# A nanobody against a Bet v 1 domain-containing protein

The target is a Bet v 1 domain-containing protein from Pentapetalae.

Target sequence: MALRVETEVELKSPPEKIYNLFKKEAYLIPAASPTNLQTVEVHEGDWETHGSVKLWKYTLEGNAETFKERIELDDENLKVTLVGLDGDVFKFYKSYKIIIHYVPKGEGTLAKVALEYEKLSEHVPDPIYKYLALVVTLTKDKDAHLAKA

Starting nanobody: QVQLQESGGGLVQAGDSLRLSCAASGRTDGIEHMGWFRQAPGKEREFVAGIMLGLGFTHYADFVKGRFTISRDNVKNTVYLQMNSLKPEDTAVYYCAAGDNSDGVTFSTDYYYWGQGTQVTVSS

Co-folded model of the target and the binder:
């Protein structure tokens, strides 16, 4: 059964600016959130192209994890989808993707953050709120990084 | 202990909207999440939507497809289900539920307290 968890985060940066950080300059994101993200590497394509594949190395509750994703870009709506291909989340899920929709709000952004997923089974632990909280933290750290520039 | 009271059900036509409310009373200090389930005749009770009260994270079953929105008024200890673009398939008794642990929010066994249910009927 497919499930969706979501939340909203208020950001100070304009939506185009924060979207373009993710679309064009993902290599800067580890520096924005060094406690949580160690590296990001392009495995197919490049840093800017829809359908490119990247490998993320991150820390969750003191444990090193990886996540491999194919990016889907919607420039018209300023929406990023990371379609999970491999990684530690698949210990719990048979499908997993991260969706961030950057919506204008005043001079800043309302980021609509969602995870769409399917559990391996009802008996497997489900840490989905830990992953959502991590994505929220990373989103806030990206916004704070842009404020320094 | 905890008492849940649903309201807002009724008979509507396809395409209409309804807003369900669930007021929680009693010893609510241990409640960590609330949700909505539904049960059509001859079918099992199924998850519709849930909300984690501390962080405000919301969950939806796939069949919702953006048509329903769960929300909370923390001051009133009330949870709402805004149901838009209703279909005959949405006809069911809708139950409010509440739980006091963090094992998850999508199974009926994650919830300890249940309301009596409110009937929603959507005619074609």
């Amino acid at each position: 059964m497919a499930l969706r968890v979501e939340t909203e985060v208020e950001l100070k940066s304009p939506p185009e600016k924060i979207y373009n950080l993710f679309k064009k300059e993902a290599y800067l994101i580890p520096a924005a959130s060094p406690t949580n993200l160690q590296t990001v590497e392009v495995h197919e394509g490049d840093w800017e192209t829809h359908g490119s594949v990247k490998l993320w190395k991150y820390t969750l509750e003191g444990n090193a994890e990886t996540f491999k994703e194919r990016i889907e870009l919607d420039d018209e709506n300023l929406k990023v989808t990371l379609v999970g291909l491999d990684g530690d989340v698949f210990k719990f899920y048979k499908s997993y993707k991260i969706i961030i929709h950057y919506v204008p709000k005043g001079e800043g952004t309302l980021a609509k953050v969602a995870l769409e997923y399917e559990k391996l089974s009802e008996h497997v632990p489900d840490p989905i709120y830990k992953y959502l909280a991590l994505v929220v933290t990373l989103t806030k750290d990206k916004d704070a990084h842009l404020a320094k520039a | 202990q905890v008492q849940l009271q649903e309201s807002g059900g009724g008979l509507v036509q396809a395409g209409d909207s309804l807003r369900l409310s669930c007021a929680a009373s009693g010893r609510t200090d241990g409640i960590e999440h609330m949700g909505w389930f539904r049960q059509a005749p001859g079918k099992e009770r199924e998850f519709v939507a849930g909300i984690m009260l501390g962080l405000g994270f919301t969950h939806y079953a796939d069949f919702v497809k953006g048509r329903f929105t769960i929300s909370r008024d923390n001051v009133k200890n009330t949870v709402y289900l805004q149901m838009n673009s209703l279909k005959p398939e949405d006809t069911a008794v809708y139950y409010c539920a509440a739980g006091d642990n963090s094992d998850g929010v999508t199974f009926s066994t994650d919830y300890y307290y249940w309301g009596q249910g409110t009937q929603v009927t959507v005619s074609s």

All structures and outcomes here are computed predictions, untested by experiment.

## 1. M52→H

The predicted effect of M52→H on binding is an improvement. In the binder's CDR2, both methionine and histidine rest against Y129, a helix residue of the target. The imidazole may suit that aromatic neighbour better than a flexible thioether, though the unchanged contact does not establish this. The mutant becomes the incumbent, the design on which further changes are made.

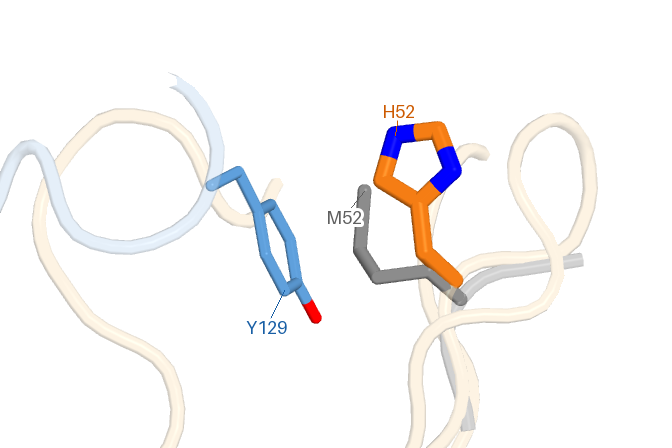
Binder M52→H beside target Y129, with the old side chain gray, the new one orange and the target residue blue. Here and below, any dashes link polar atoms that lie close in one sampled model; the text counts only contacts that most of the models share.

## 2. H33→M and H52→G

The binder is changed by H33→M and H52→G, and severe impairment of binding is predicted. Its H33, in CDR1, has no steady target contact, whereas glycine at 52 removes a ring lying against target Y129. The mutant has no reliable placement on the target. The missing ring is a plausible cause, but neither change is tested alone.

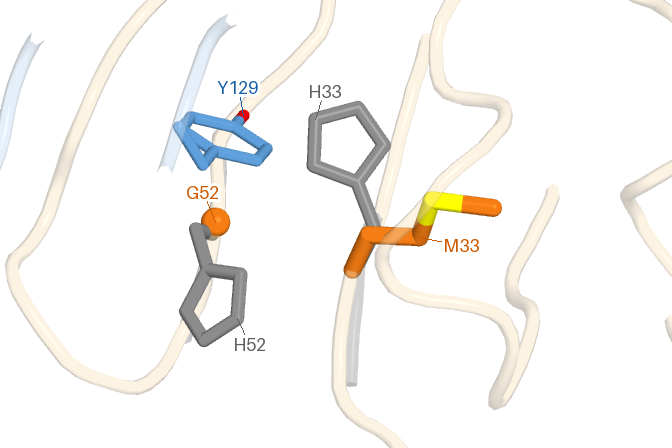
Binder H52→G and H33→M, with target Y129.

## 3. H33→N and T106→S

With H33→N and T106→S, predicted association is strongly favored over the incumbent's. Binder N33 now grazes target Y129, while S106 in CDR3 keeps threonine's contact with target L3. Nearby, binder G104 gains a backbone hydrogen bond to target D126, suggesting that the smaller side chains let CDR3 settle more closely. Both changes carry forward, their contributions unresolved.

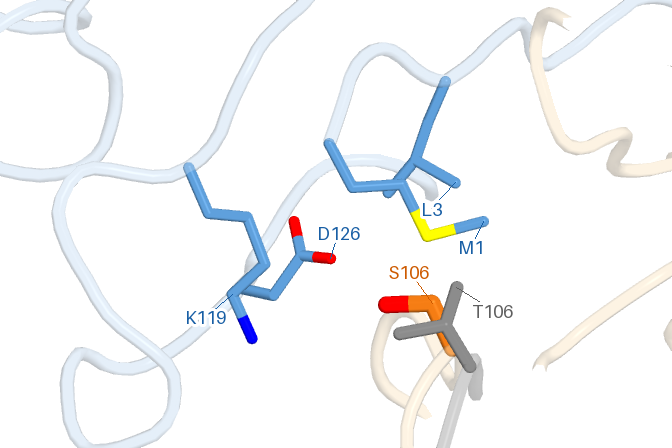
Binder T106→S among target M1, L3, K119 and D126.

## 4. F107→M

F107→M is a probable wash for modelled binding. The binder's phenylalanine lies against target K119 and E122; methionine retains only E122. Hydrogen bonds from binder H59 to target Y129 and binder G104 to target D126 disappear, while binder F57 and V105 gain packing against target V136 and Y129, respectively. Gains and losses may cancel, and the incumbent keeps F107.

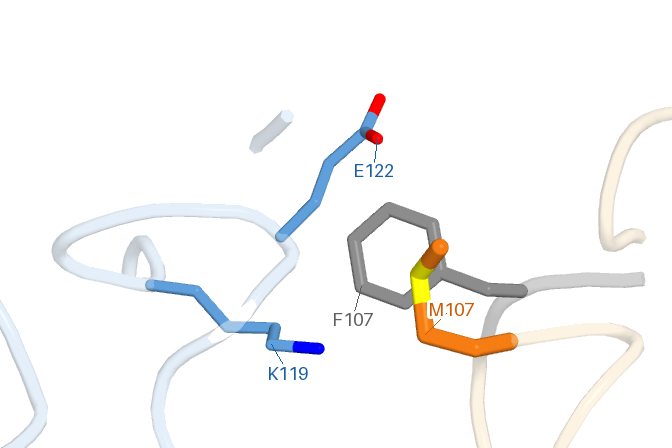
Binder F107→M beside target K119 and E122.

## 5. F57→L and F107→I

The binder takes F57→L and F107→I, and a large loss in predicted binding follows. Its F57 spans target T7, on a strand, and the helical Y129, L132 and A133; its F107 meets target K119 and E122. With both rings replaced, no convincing complex emerges. Smaller branched side chains may cover these surfaces poorly.

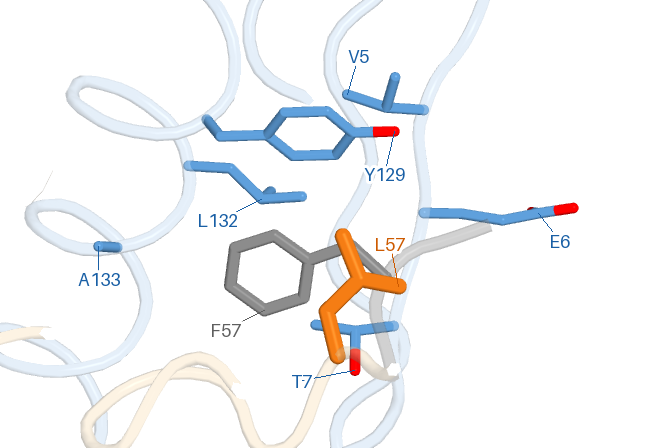
Binder F57→L among target T7, Y129, L132 and A133.

## 6. H59→E and F107→K

For the binder carrying H59→E and F107→K, computed association is heavily disfavored relative to the incumbent. Binder H59 contacts target V5 and Y117 and hydrogen-bonds to Y117 and Y129; the mutant's position is uncertain. Burying glutamate beside valine could be costly, as could bringing lysine near target K119, but the effects cannot be separated.

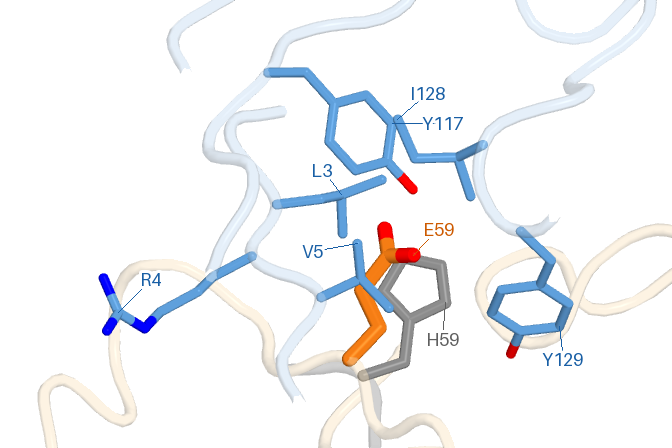
Binder H59→E, overlaid on the earlier design's pose, near target V5, Y117 and Y129.

## 7. F57→I and G104→Y

The expected effect of F57→I with G104→Y is a major impairment of binding. Isoleucine removes the binder's ring from the target helix, and tyrosine adds bulk where the binder backbone bonds to target D126. Either could explain why the mutant finds no dependable orientation.

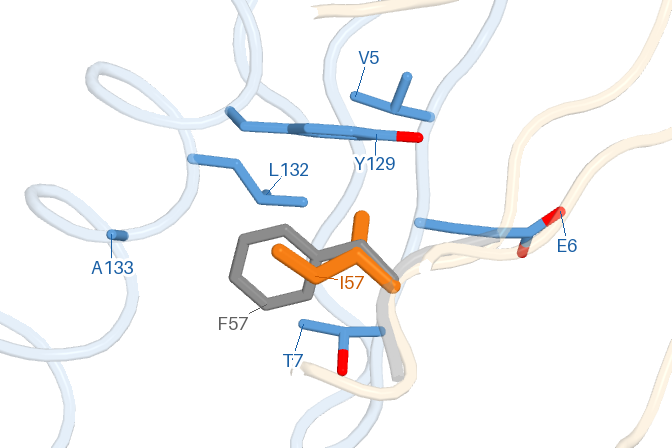
Binder F57→I with target T7, Y129, L132 and A133.

## 8. F57→Y

The binder is changed by F57→Y alone, and predicted binding falls sharply. Tyrosine still touches target T7, Y129, L132 and A133, so the contacts do not explain the loss. One inference is that this largely nonpolar site has little room for a hydroxyl, or cannot repay the cost of stripping away its water. The incumbent keeps F57.

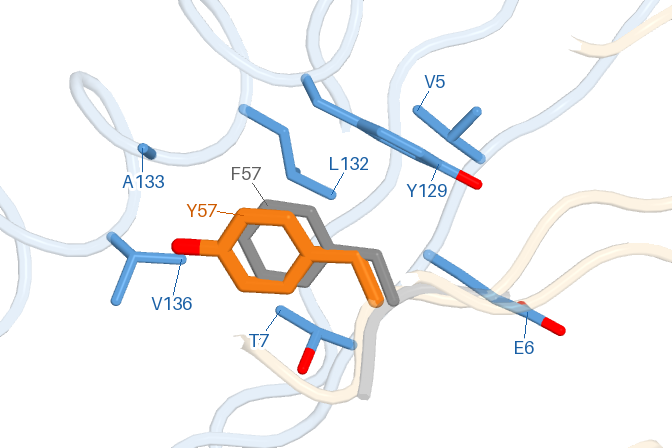
Binder F57→Y among target T7, Y129, L132, A133 and V136.

## 9. D103→P and G104→A

With D103→P and G104→A, modelled association is far less favorable than the incumbent's. Binder D103 leans on target D126, to which binder G104 bonds backbone to backbone. The mutant cannot be placed with confidence. Both changes restrict backbone angles, possibly excluding the shape CDR3 adopts here.

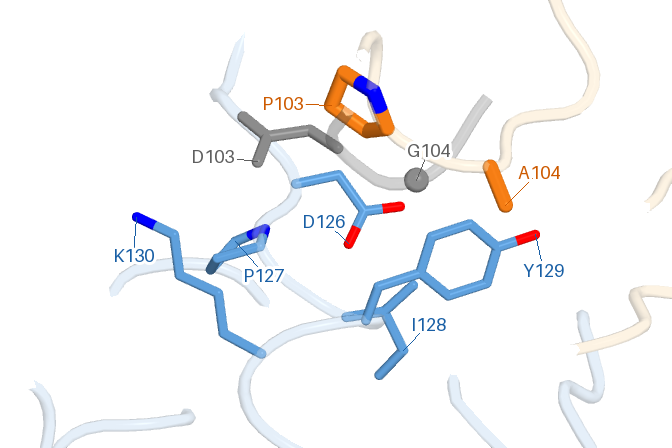
Binder D103→P and G104→A beside target residues D126 through K130.

## 10. F57→V and D103→K

For F57→V with D103→K, the prediction is much weaker binding, with no trustworthy arrangement of the partners. Valine is probably too short to span the target's strand and helix as binder F57 does. Lysine at binder 103 might seem suited to nearby target D126, but any attraction fails to rescue the pair.

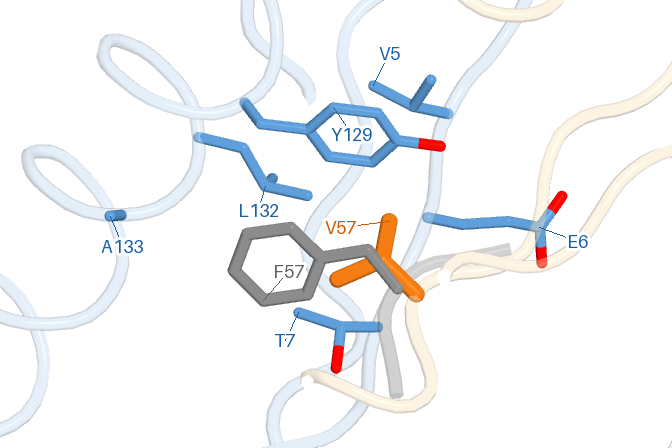
Binder F57→V near target T7, Y129, L132 and A133.

## 11. L55→I and H59→F

The binder receives L55→I and H59→F, and impairment follows in the predicted binding. Its I55 rests against target Y129, which leucine only brushes. Its F59 keeps target V5 but exchanges Y117 for I128 and loses histidine's hydrogen bonds. The bond from binder G104 to target D126 also goes. The larger ring may fit awkwardly, although the change at 55 could contribute. Neither is kept.

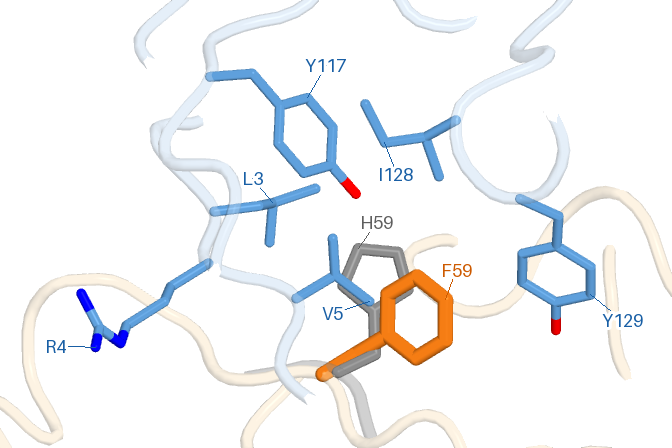
Binder H59→F among target V5, Y117, I128 and Y129.

## 12. F57→W and S102→I

For the mutant bearing F57→W and S102→I, association is predicted to be strongly disfavored against the incumbent. Binder S102 only skims target Y129, whereas F57 sits closely against the target's strand and helix. No well-defined complex remains. Tryptophan may be too large, though isoleucine could also disturb CDR3.

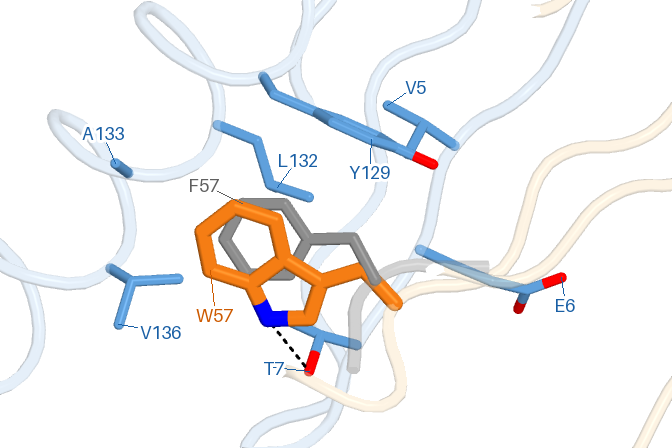
Binder F57→W with target T7, Y129, L132, A133 and V136.

## 13. D103→L

D103→L brings a steep drop in computed binding. The binder's aspartate lies against target D126, and with leucine the docking becomes unreliable. Removing an acid beside another acid might look helpful, so this contact alone offers little explanation. Aspartate may instead support the loop's shape or solvation, and it stays in the incumbent.

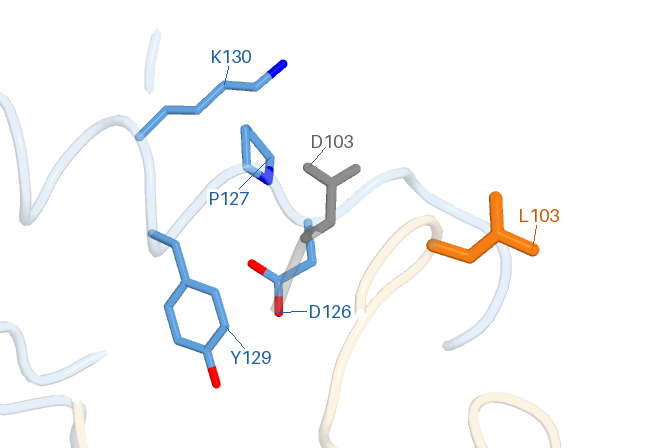
Binder D103→L, overlaid on the earlier design's pose, beside target D126, P127, Y129 and K130.

## 14. T58→K and H59→L

The binder is changed by T58→K and H59→L, and a large enhancement of binding is predicted. Its K58 retains the backbone pairing with target E6, although threonine's additional hydrogen bond is lost. Its L59 still contacts target V5 and Y117, without histidine's hydrogen bonds.

Leucine may match this nonpolar patch better, and lysine may complement acidic E6, though no salt bridge appears. Neither change can be credited alone, and both enter the new incumbent.

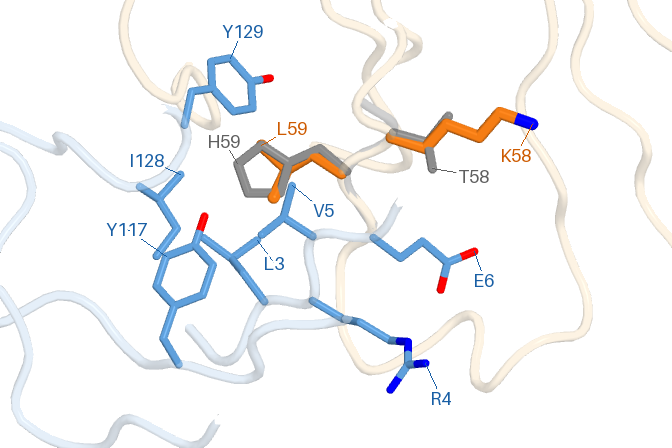
Binder H59→L and T58→K with target V5, E6, Y117 and Y129.

## 15. L55→I and S106→D

With L55→I and S106→D, expected association falls far below the incumbent's. Binder position 55 loses its faint contact with target Y129. Binder D106 leaves target L3 for a salt bridge with K119, but also approaches the like charge of target D126.

The binder shifts: its H52 gains a hydrogen bond to target Y129, its F57 loses target A133, and its F107 trades target E122 for I128 and a hydrogen bond to D126. Repulsion and displaced packing plausibly outweigh the new bonds, and the incumbent stands.

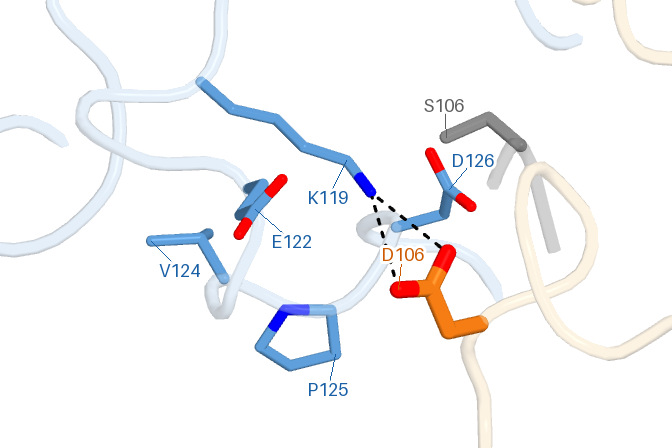
Binder S106→D, with the old binder overlaid on the new pose, near target K119, E122 and D126.

## The final design and what the target wants

The best design is mutant 14, which carries H33→N, M52→H, T58→K, H59→L and T106→S. It is predicted to bind far better than the starting nanobody, through a confidently modelled interface.

Final sequence: QVQLQESGGGLVQAGDSLRLSCAASGRTDGIENMGWFRQAPGKEREFVAGIHLGLGFKLYADFVKGRFTISRDNVKNTVYLQMNSLKPEDTAVYYCAAGDNSDGVSFSTDYYYWGQGTQVTVSS

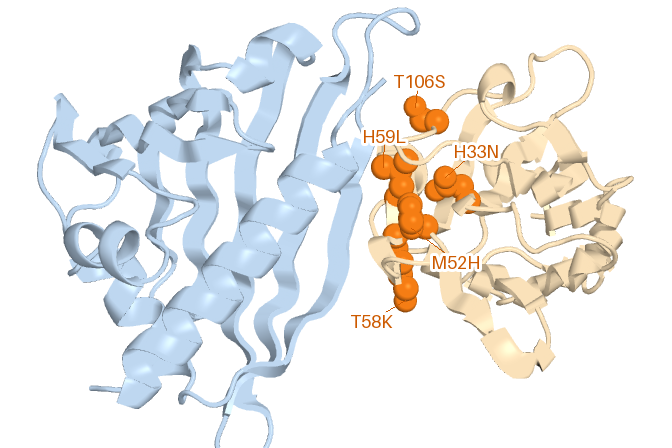
The final complex, with the target pale blue, the binder pale orange and side chains differing from the start as orange spheres.

The predictions favor a binder whose residues 58, 60 and 62 pair their backbones with target E6, R4 and A2. Beside this pairing, they favor phenylalanine at binder 57, between the target's strand and helix. Every mutant replacing it fares far worse, although only tyrosine is tested alone. Histidine at binder 52 suits target Y129, and leucine at 59, introduced with lysine at 58, suits target V5 and Y117.

In CDR3, the favored binder keeps D103 and G104 against target D126, and a small neutral serine at 106, introduced with N33, against target L3. Binder position 107 accepts phenylalanine or methionine beside target E122. The predictions discourage a hydroxyl at binder 57 and leucine at 103. Less certainly, because the changes come in pairs, they also discourage resizing 57, stripping the side chain from 52, replacing G104, and placing an acid at 59 or 106.